A binder for this site on a bacterial CheW-like domain-containing protein faces a mixed chemical problem. The target's strands and loops present hydrophobic side chains right beside acidic and amide groups, so the binder has to cover greasy surface without leaving polar groups short of partners. The starting design is an 83-residue minibinder that meets the site with two helices.

Target sequence: MKESSDNSIKSRTIEKDIEFNQWVTFNINNELFAIDALQVREVLKYSEITPVPSTNAYVRGLINLRGKVVTVIDTRLMFSLAHREPDDDTNIILVDFNQEEMVGFIVDSVDEVVDIPMKSIEVAPKFSDNDTKSGFVKGVTFYNNNLIILLEIQKIISYITPAIEDETPGF

Starting binder: NDREFNRLAEQSFRRFRAAYYAFLAIFEGNDDEDLREDRRRLERLLEEAWRLLRIFVRDRSYDAYRELRRVLREIERILRRLQ

All structures and effects here are computed, with each outcome decided by a model's assessment of the predicted interface and none by experiment. Every round makes replacements in the binder and compares the result with the baseline, the best design up to that point.

## Round 1: position 58

What does Arg58Tyr do in helix 2? The predicted effect is strongly negative. Arg58 lies against the target's Asn30 and Glu31, whereas the tyrosine variant cannot be placed reliably. A flexible, positive side chain probably suits this polar, acidic spot better than a rigid ring.

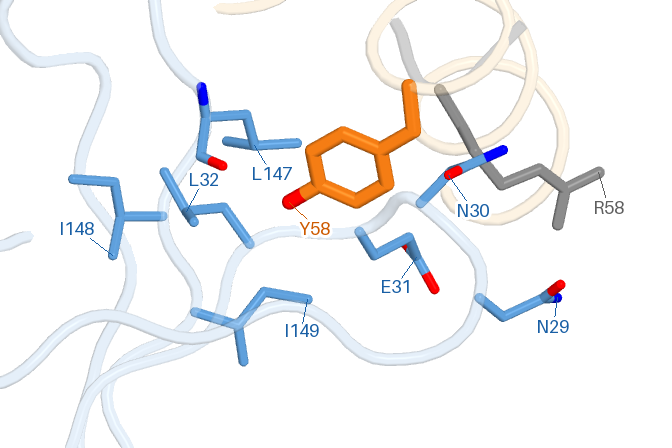
Arg58Tyr, laid onto the earlier pose near the target's Asn30 and Glu31, with the old side chain gray, the new one orange and target residues blue. These views use one predicted model apiece and draw its polar contacts as dashes; the text follows the consensus of the predictions, so the two can differ.

## Round 2: position 46

How does Leu46Lys fare in helix 2? It comes out far behind in the prediction. Leu46 rests on the target's Phe127, and with lysine the model finds no dependable arrangement. The likely cost is putting a charge where a hydrophobic side chain covers an aromatic ring.

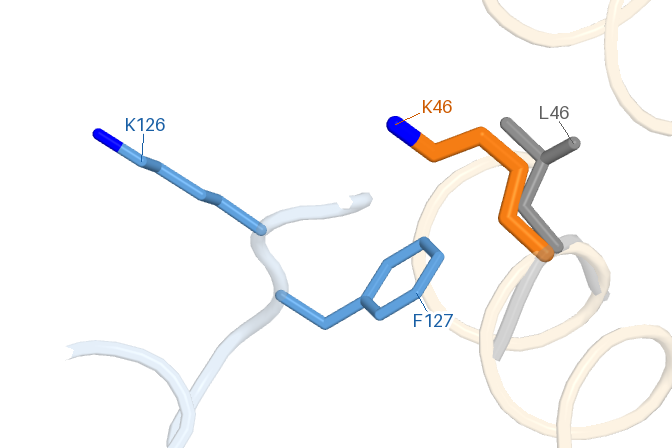
Leu46Lys, laid onto the earlier pose beside the target's Lys126 and Phe127.

## Round 3: position 47

What follows from reversing a charge with Glu47Arg? Predicted affinity stays about level, and the starting design remains the baseline. Both side chains touch the target's Phe127, and arginine adds a salt bridge to its Asp129. Competition from water may explain why the extra pairing earns so little.

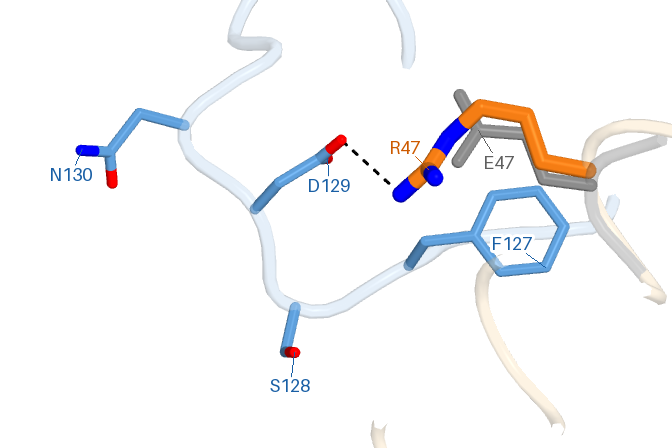
Glu47Arg near the target's Phe127 and Asp129.

## Round 4: positions 10 and 13

What happens when Glu10Tyr and Phe13Ser enter helix 1 together? The pair is heavily disfavored by the calculation, and its binding geometry is uncertain. In the baseline, Glu10 touches the target's Phe142, while Phe13 lies among Glu122, Val140, Phe142 and Leu147. Serine could leave that largely hydrophobic patch uncovered, but the two replacements cannot be judged separately.

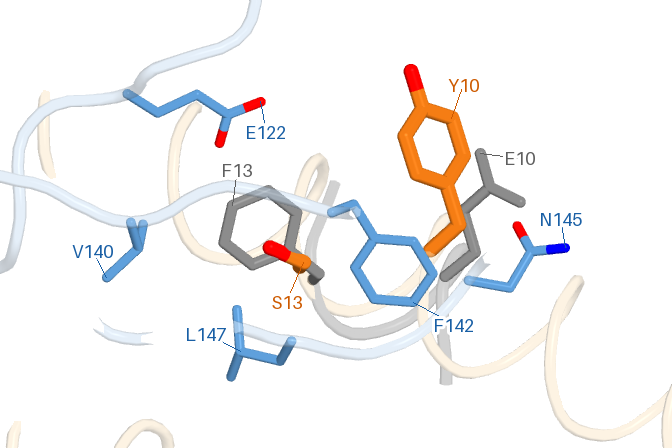
Glu10Tyr and Phe13Ser, with the target's Glu122, Val140, Phe142 and Leu147.

## Round 5: positions 54 and 57

How do Arg54Tyr and Val57Leu perform in helix 2? This variant is much less likely to bind, by the model, and has no trustworthy placement. Arg54 forms a salt bridge with the target's Glu31 and leans on Ile149, while Val57 meets Leu147. Tyrosine cannot keep the charge pair, a plausible cause, though leucine may contribute too.

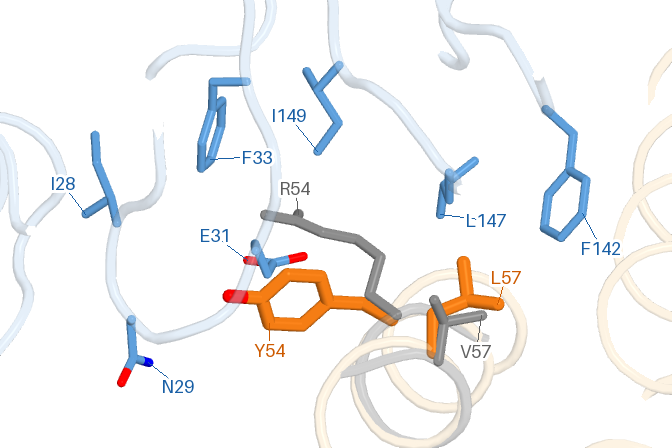
Arg54Tyr and Val57Leu, laid onto the earlier pose near the target's Glu31, Leu147 and Ile149.

## Round 6: position 13

What is the effect of Phe13Lys alone? Predicted affinity decreases sharply. The phenylalanine ring covers the target's Val140, Phe142 and Leu147, and without it the model cannot settle on a complex. Although the target's Glu122 is nearby, lysine's charge appears to be no substitute for hydrophobic bulk.

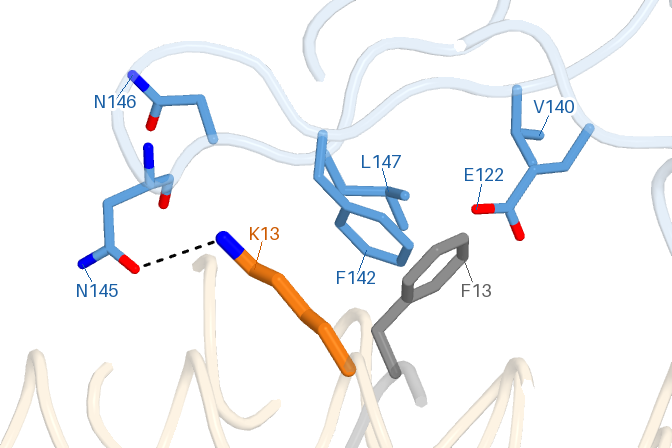
Phe13Lys among the target's Glu122, Val140, Phe142 and Leu147.

## Round 7: positions 21 and 57

Where do Tyr21Arg in helix 1 and Val57Phe in helix 2 take the design? It comes out far ahead in the prediction, and both replacements enter the baseline. Tyr21 touches the target's Val123 and hydrogen-bonds to its backbone and to Glu122; arginine trades these for a salt bridge with Glu122. Where Val57 reaches only the target's Leu147, phenylalanine also meets Phe142 and Asn146.

Elsewhere, the binder's Arg58 gains a backbone hydrogen bond to the target's Asn30, while binder Ala9 loses contact with Phe142 and binder Phe13 with Glu122 and Val140. Fuller packing and charge pairing could both help, and neither replacement can claim the gain alone.

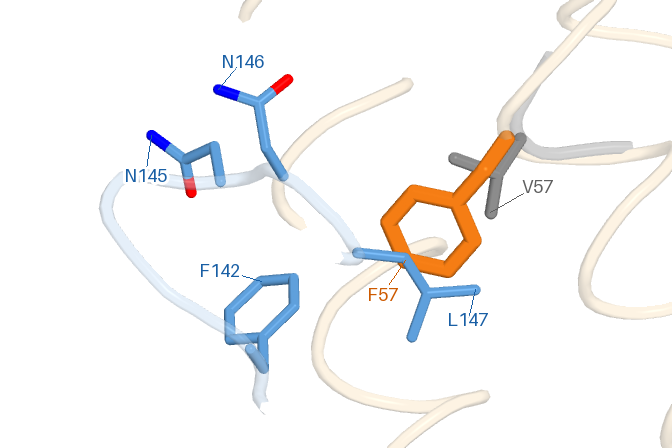
Val57Phe beside the target's Phe142, Asn146 and Leu147.

## Round 8: position 58

How does the baseline respond to Arg58Leu? The calculation strongly disfavors it and gives no reliable pose. Arg58 sits against the target's Asn30 and Glu31, with a backbone hydrogen bond to Asn30. Leucine, like tyrosine earlier, lacks the positive charge, which suggests that this spot prefers arginine's chemistry to hydrophobic packing.

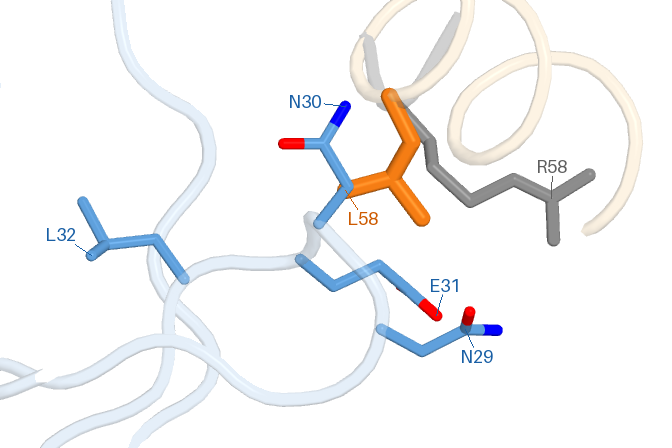
Arg58Leu, laid onto the earlier pose near the target's Asn30 and Glu31.

## Round 9: position 57

What comes of enlarging the ring with Phe57Trp? The predicted effect is negative, by a wide margin. Tryptophan keeps phenylalanine's contacts with the target's Phe142, Asn146 and Leu147 and adds Asn145, but the binder's Arg58 loses its backbone hydrogen bond to Asn30. The bigger ring may nudge the helix out of position, so touching more of the target need not mean fitting it better.

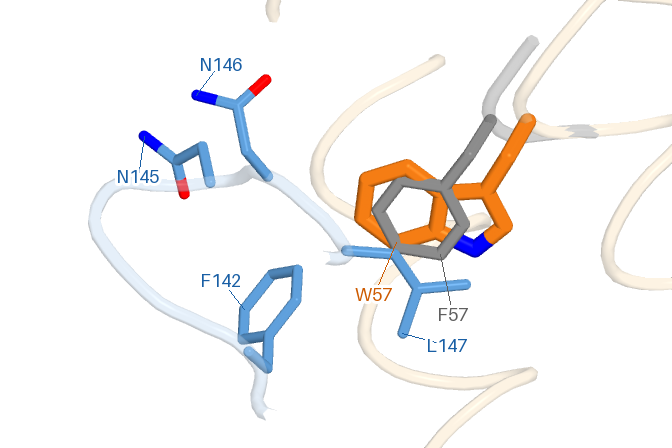
Phe57Trp against the target's Phe142, Asn145, Asn146 and Leu147.

## Round 10: position 47

Does Glu47Lys shift the balance? The prediction is essentially unchanged, so glutamate stays. Lysine retains the contact with the target's Phe127 and also reaches Asp129, forming a salt bridge. As with arginine, the pairing brings no clear benefit, and the position seems indifferent to the sign of its charge.

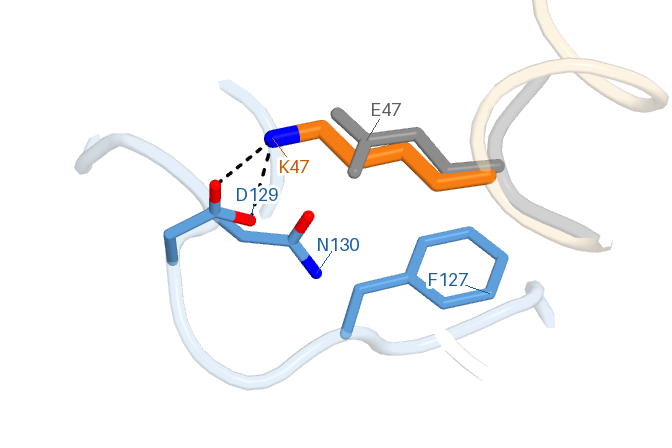
Glu47Lys near the target's Phe127 and Asp129.

## Round 11: position 43

What does Glu43Leu do in helix 2? Predicted affinity increases, and the replacement joins the baseline. Glutamate only grazes the target's Phe127, whereas leucine settles against the ring. Swapping a carboxylate for a hydrocarbon presumably extends the hydrophobic cover that the binder's Leu46 already provides.

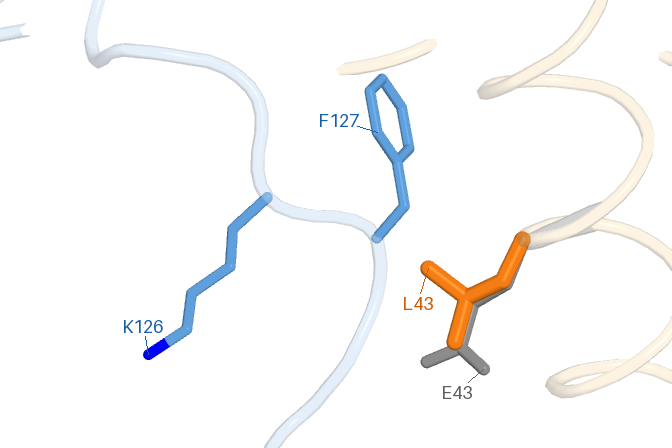
Glu43Leu beside the target's Lys126 and Phe127.

## Round 12: positions 10 and 20

How do Glu10Asn and Tyr20Val fare in helix 1? Together they come out far behind in the prediction, with no credible placement on the target. Glu10 touches the target's Phe142, and Tyr20 lies on Pro125 while hydrogen-bonding to the backbone of Lys126. Valine has neither tyrosine's reach nor its hydroxyl, which may matter, but asparagine's share of the loss is unknown.

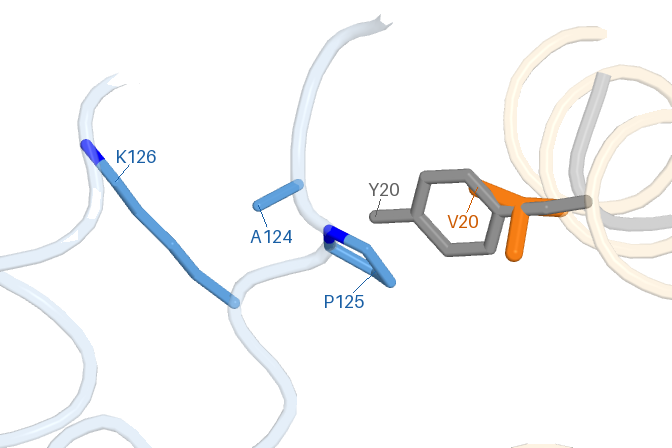
Tyr20Val near the target's Ala124, Pro125 and Lys126.

## Round 13: position 13

What difference does a hydroxyl make in Phe13Tyr? The calculation has no clear preference, and phenylalanine is kept. Tyrosine holds on to the target's Phe142 and Leu147 but lets go of Thr141, while the binder's Arg17 gains a hydrogen bond to the target's Val123 backbone. Set beside the serine and lysine variants, this suggests that the aromatic ring is what counts.

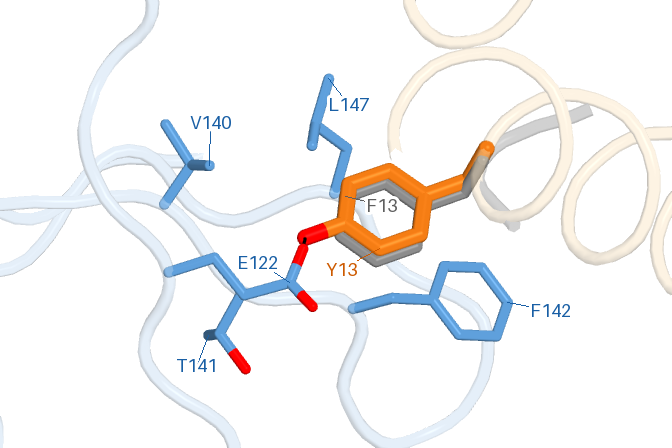
Phe13Tyr near the target's Thr141, Phe142 and Leu147.

## Round 14: positions 21 and 58

What results from combining Arg21Trp and Arg58Val? By the model, the design is far less likely to bind, and its pose is unresolved. Tryptophan cannot reproduce Arg21's salt bridge to the target's Glu122, and valine removes the arginine lying against Asn30 and Glu31. The earlier losses at position 58 make valine a suspect, but say nothing about tryptophan.

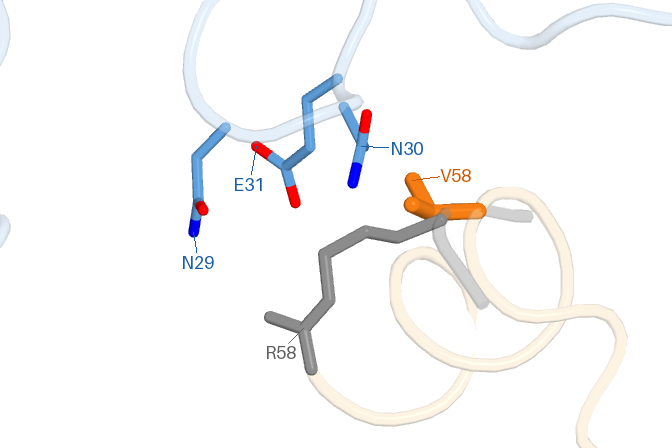
Arg58Val near the target's Asn29, Asn30 and Glu31.

## Round 15: position 17

How does Arg17Phe play out in helix 1? The predicted effect is positive, and this variant becomes the baseline. Arginine forms a salt bridge with the target's Glu122; phenylalanine still touches that residue and spreads onto Pro125 and Val140. The binder's Phe13 also regains contact with Glu122, and its Leu53 meets the target's Leu147. Added hydrophobic burial seems to outweigh the lost charge pair, perhaps because the binder's Arg21 still partners Glu122.

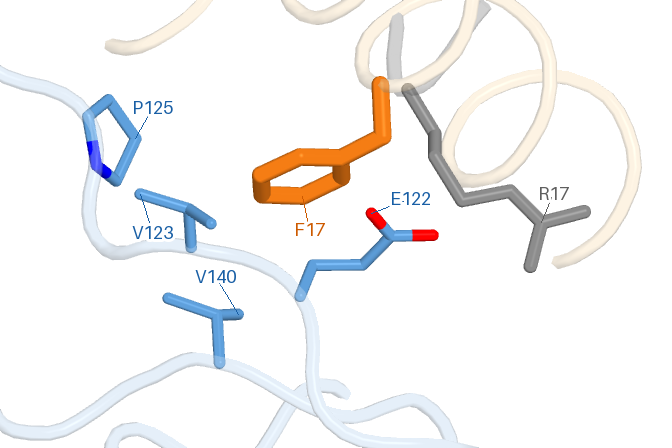
Arg17Phe among the target's Glu122, Pro125 and Val140.

## Round 16: position 21

What does Arg21His change? It finishes roughly even in the prediction, so arginine stays. The salt bridge to the target's Glu122 becomes a hydrogen bond, binder Tyr20 picks up the target's Val123, and binder Leu53 parts from Leu147. A polar partner for Glu122 may be enough here, even without a full charge.

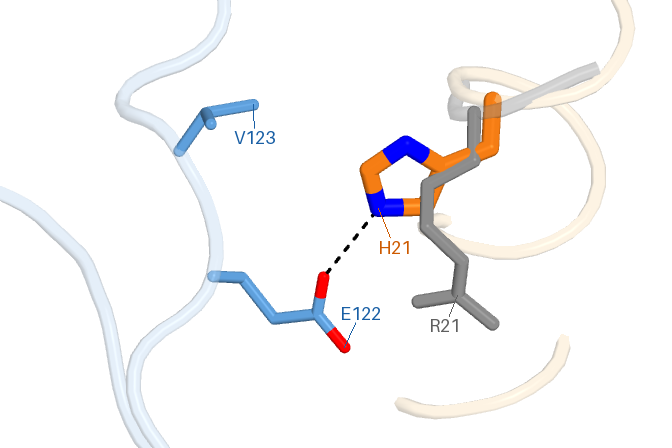
Arg21His beside the target's Glu122 and Val123.

## Round 17: position 9

What does extra bulk from Ala9Leu do in helix 1? Predicted affinity hardly moves, and the baseline keeps alanine. Leucine rests on the target's Phe142, which alanine merely brushes. In helix 2, Trp50 gains contact with the target's Ile149, and Arg54 and Phe57 pack against its Glu31, but Leu53 loses Leu147 and Phe57 loses Phe142. These gains and losses may simply cancel.

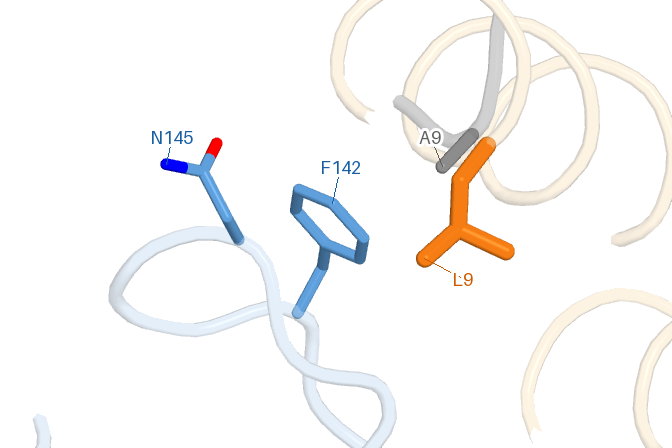
Ala9Leu near the target's Phe142 and Asn145.

## The resulting design

The best design overall is the one from round 15, carrying Arg17Phe, Tyr21Arg, Glu43Leu and Val57Phe. It comes out far ahead of the start in the prediction, and its interface is modelled with confidence.

Final binder: NDREFNRLAEQSFRRFFAAYRAFLAIFEGNDDEDLREDRRRLLRLLEEAWRLLRIFFRDRSYDAYRELRRVLREIERILRRLQ

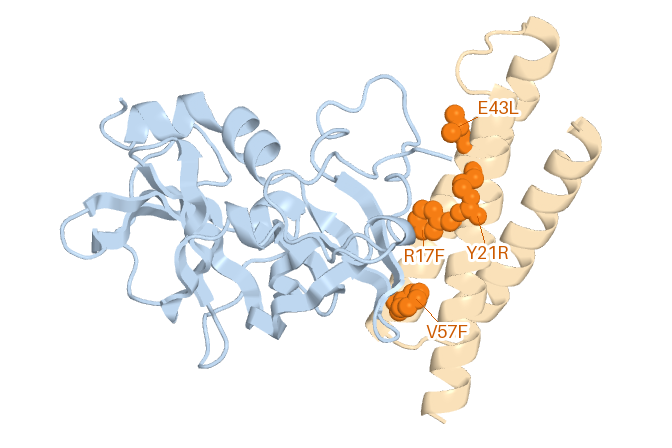
The whole final complex, with the target pale blue, the binder pale orange and side chains that differ from the start shown as orange spheres.

## What this target wants

The predictions favor a hydrophobic center, with aromatic rings at binder positions 13, 17 and 57 over the target's Pro125, Val140, Phe142 and Leu147. The binder's Trp50 and Tyr20 also lie on Pro125, although Trp50 is never varied and Tyr20 is replaced only as part of a pair. The target's Phe127 is best served by hydrophobic side chains, here leucines at binder positions 43 and 46.

Around that center, the predictions favor polar partners: arginine at binder position 58 beside the target's Asn30 and Glu31, and arginine or histidine at 21 for Glu122. The binder's Arg54, paired with Glu31, is worth keeping on less direct evidence. A positive charge at binder position 47 or extra bulk at 9 makes little predicted difference. The calculations argue against lysine at 13 or 46, tryptophan at 57, and tyrosine or leucine at 58.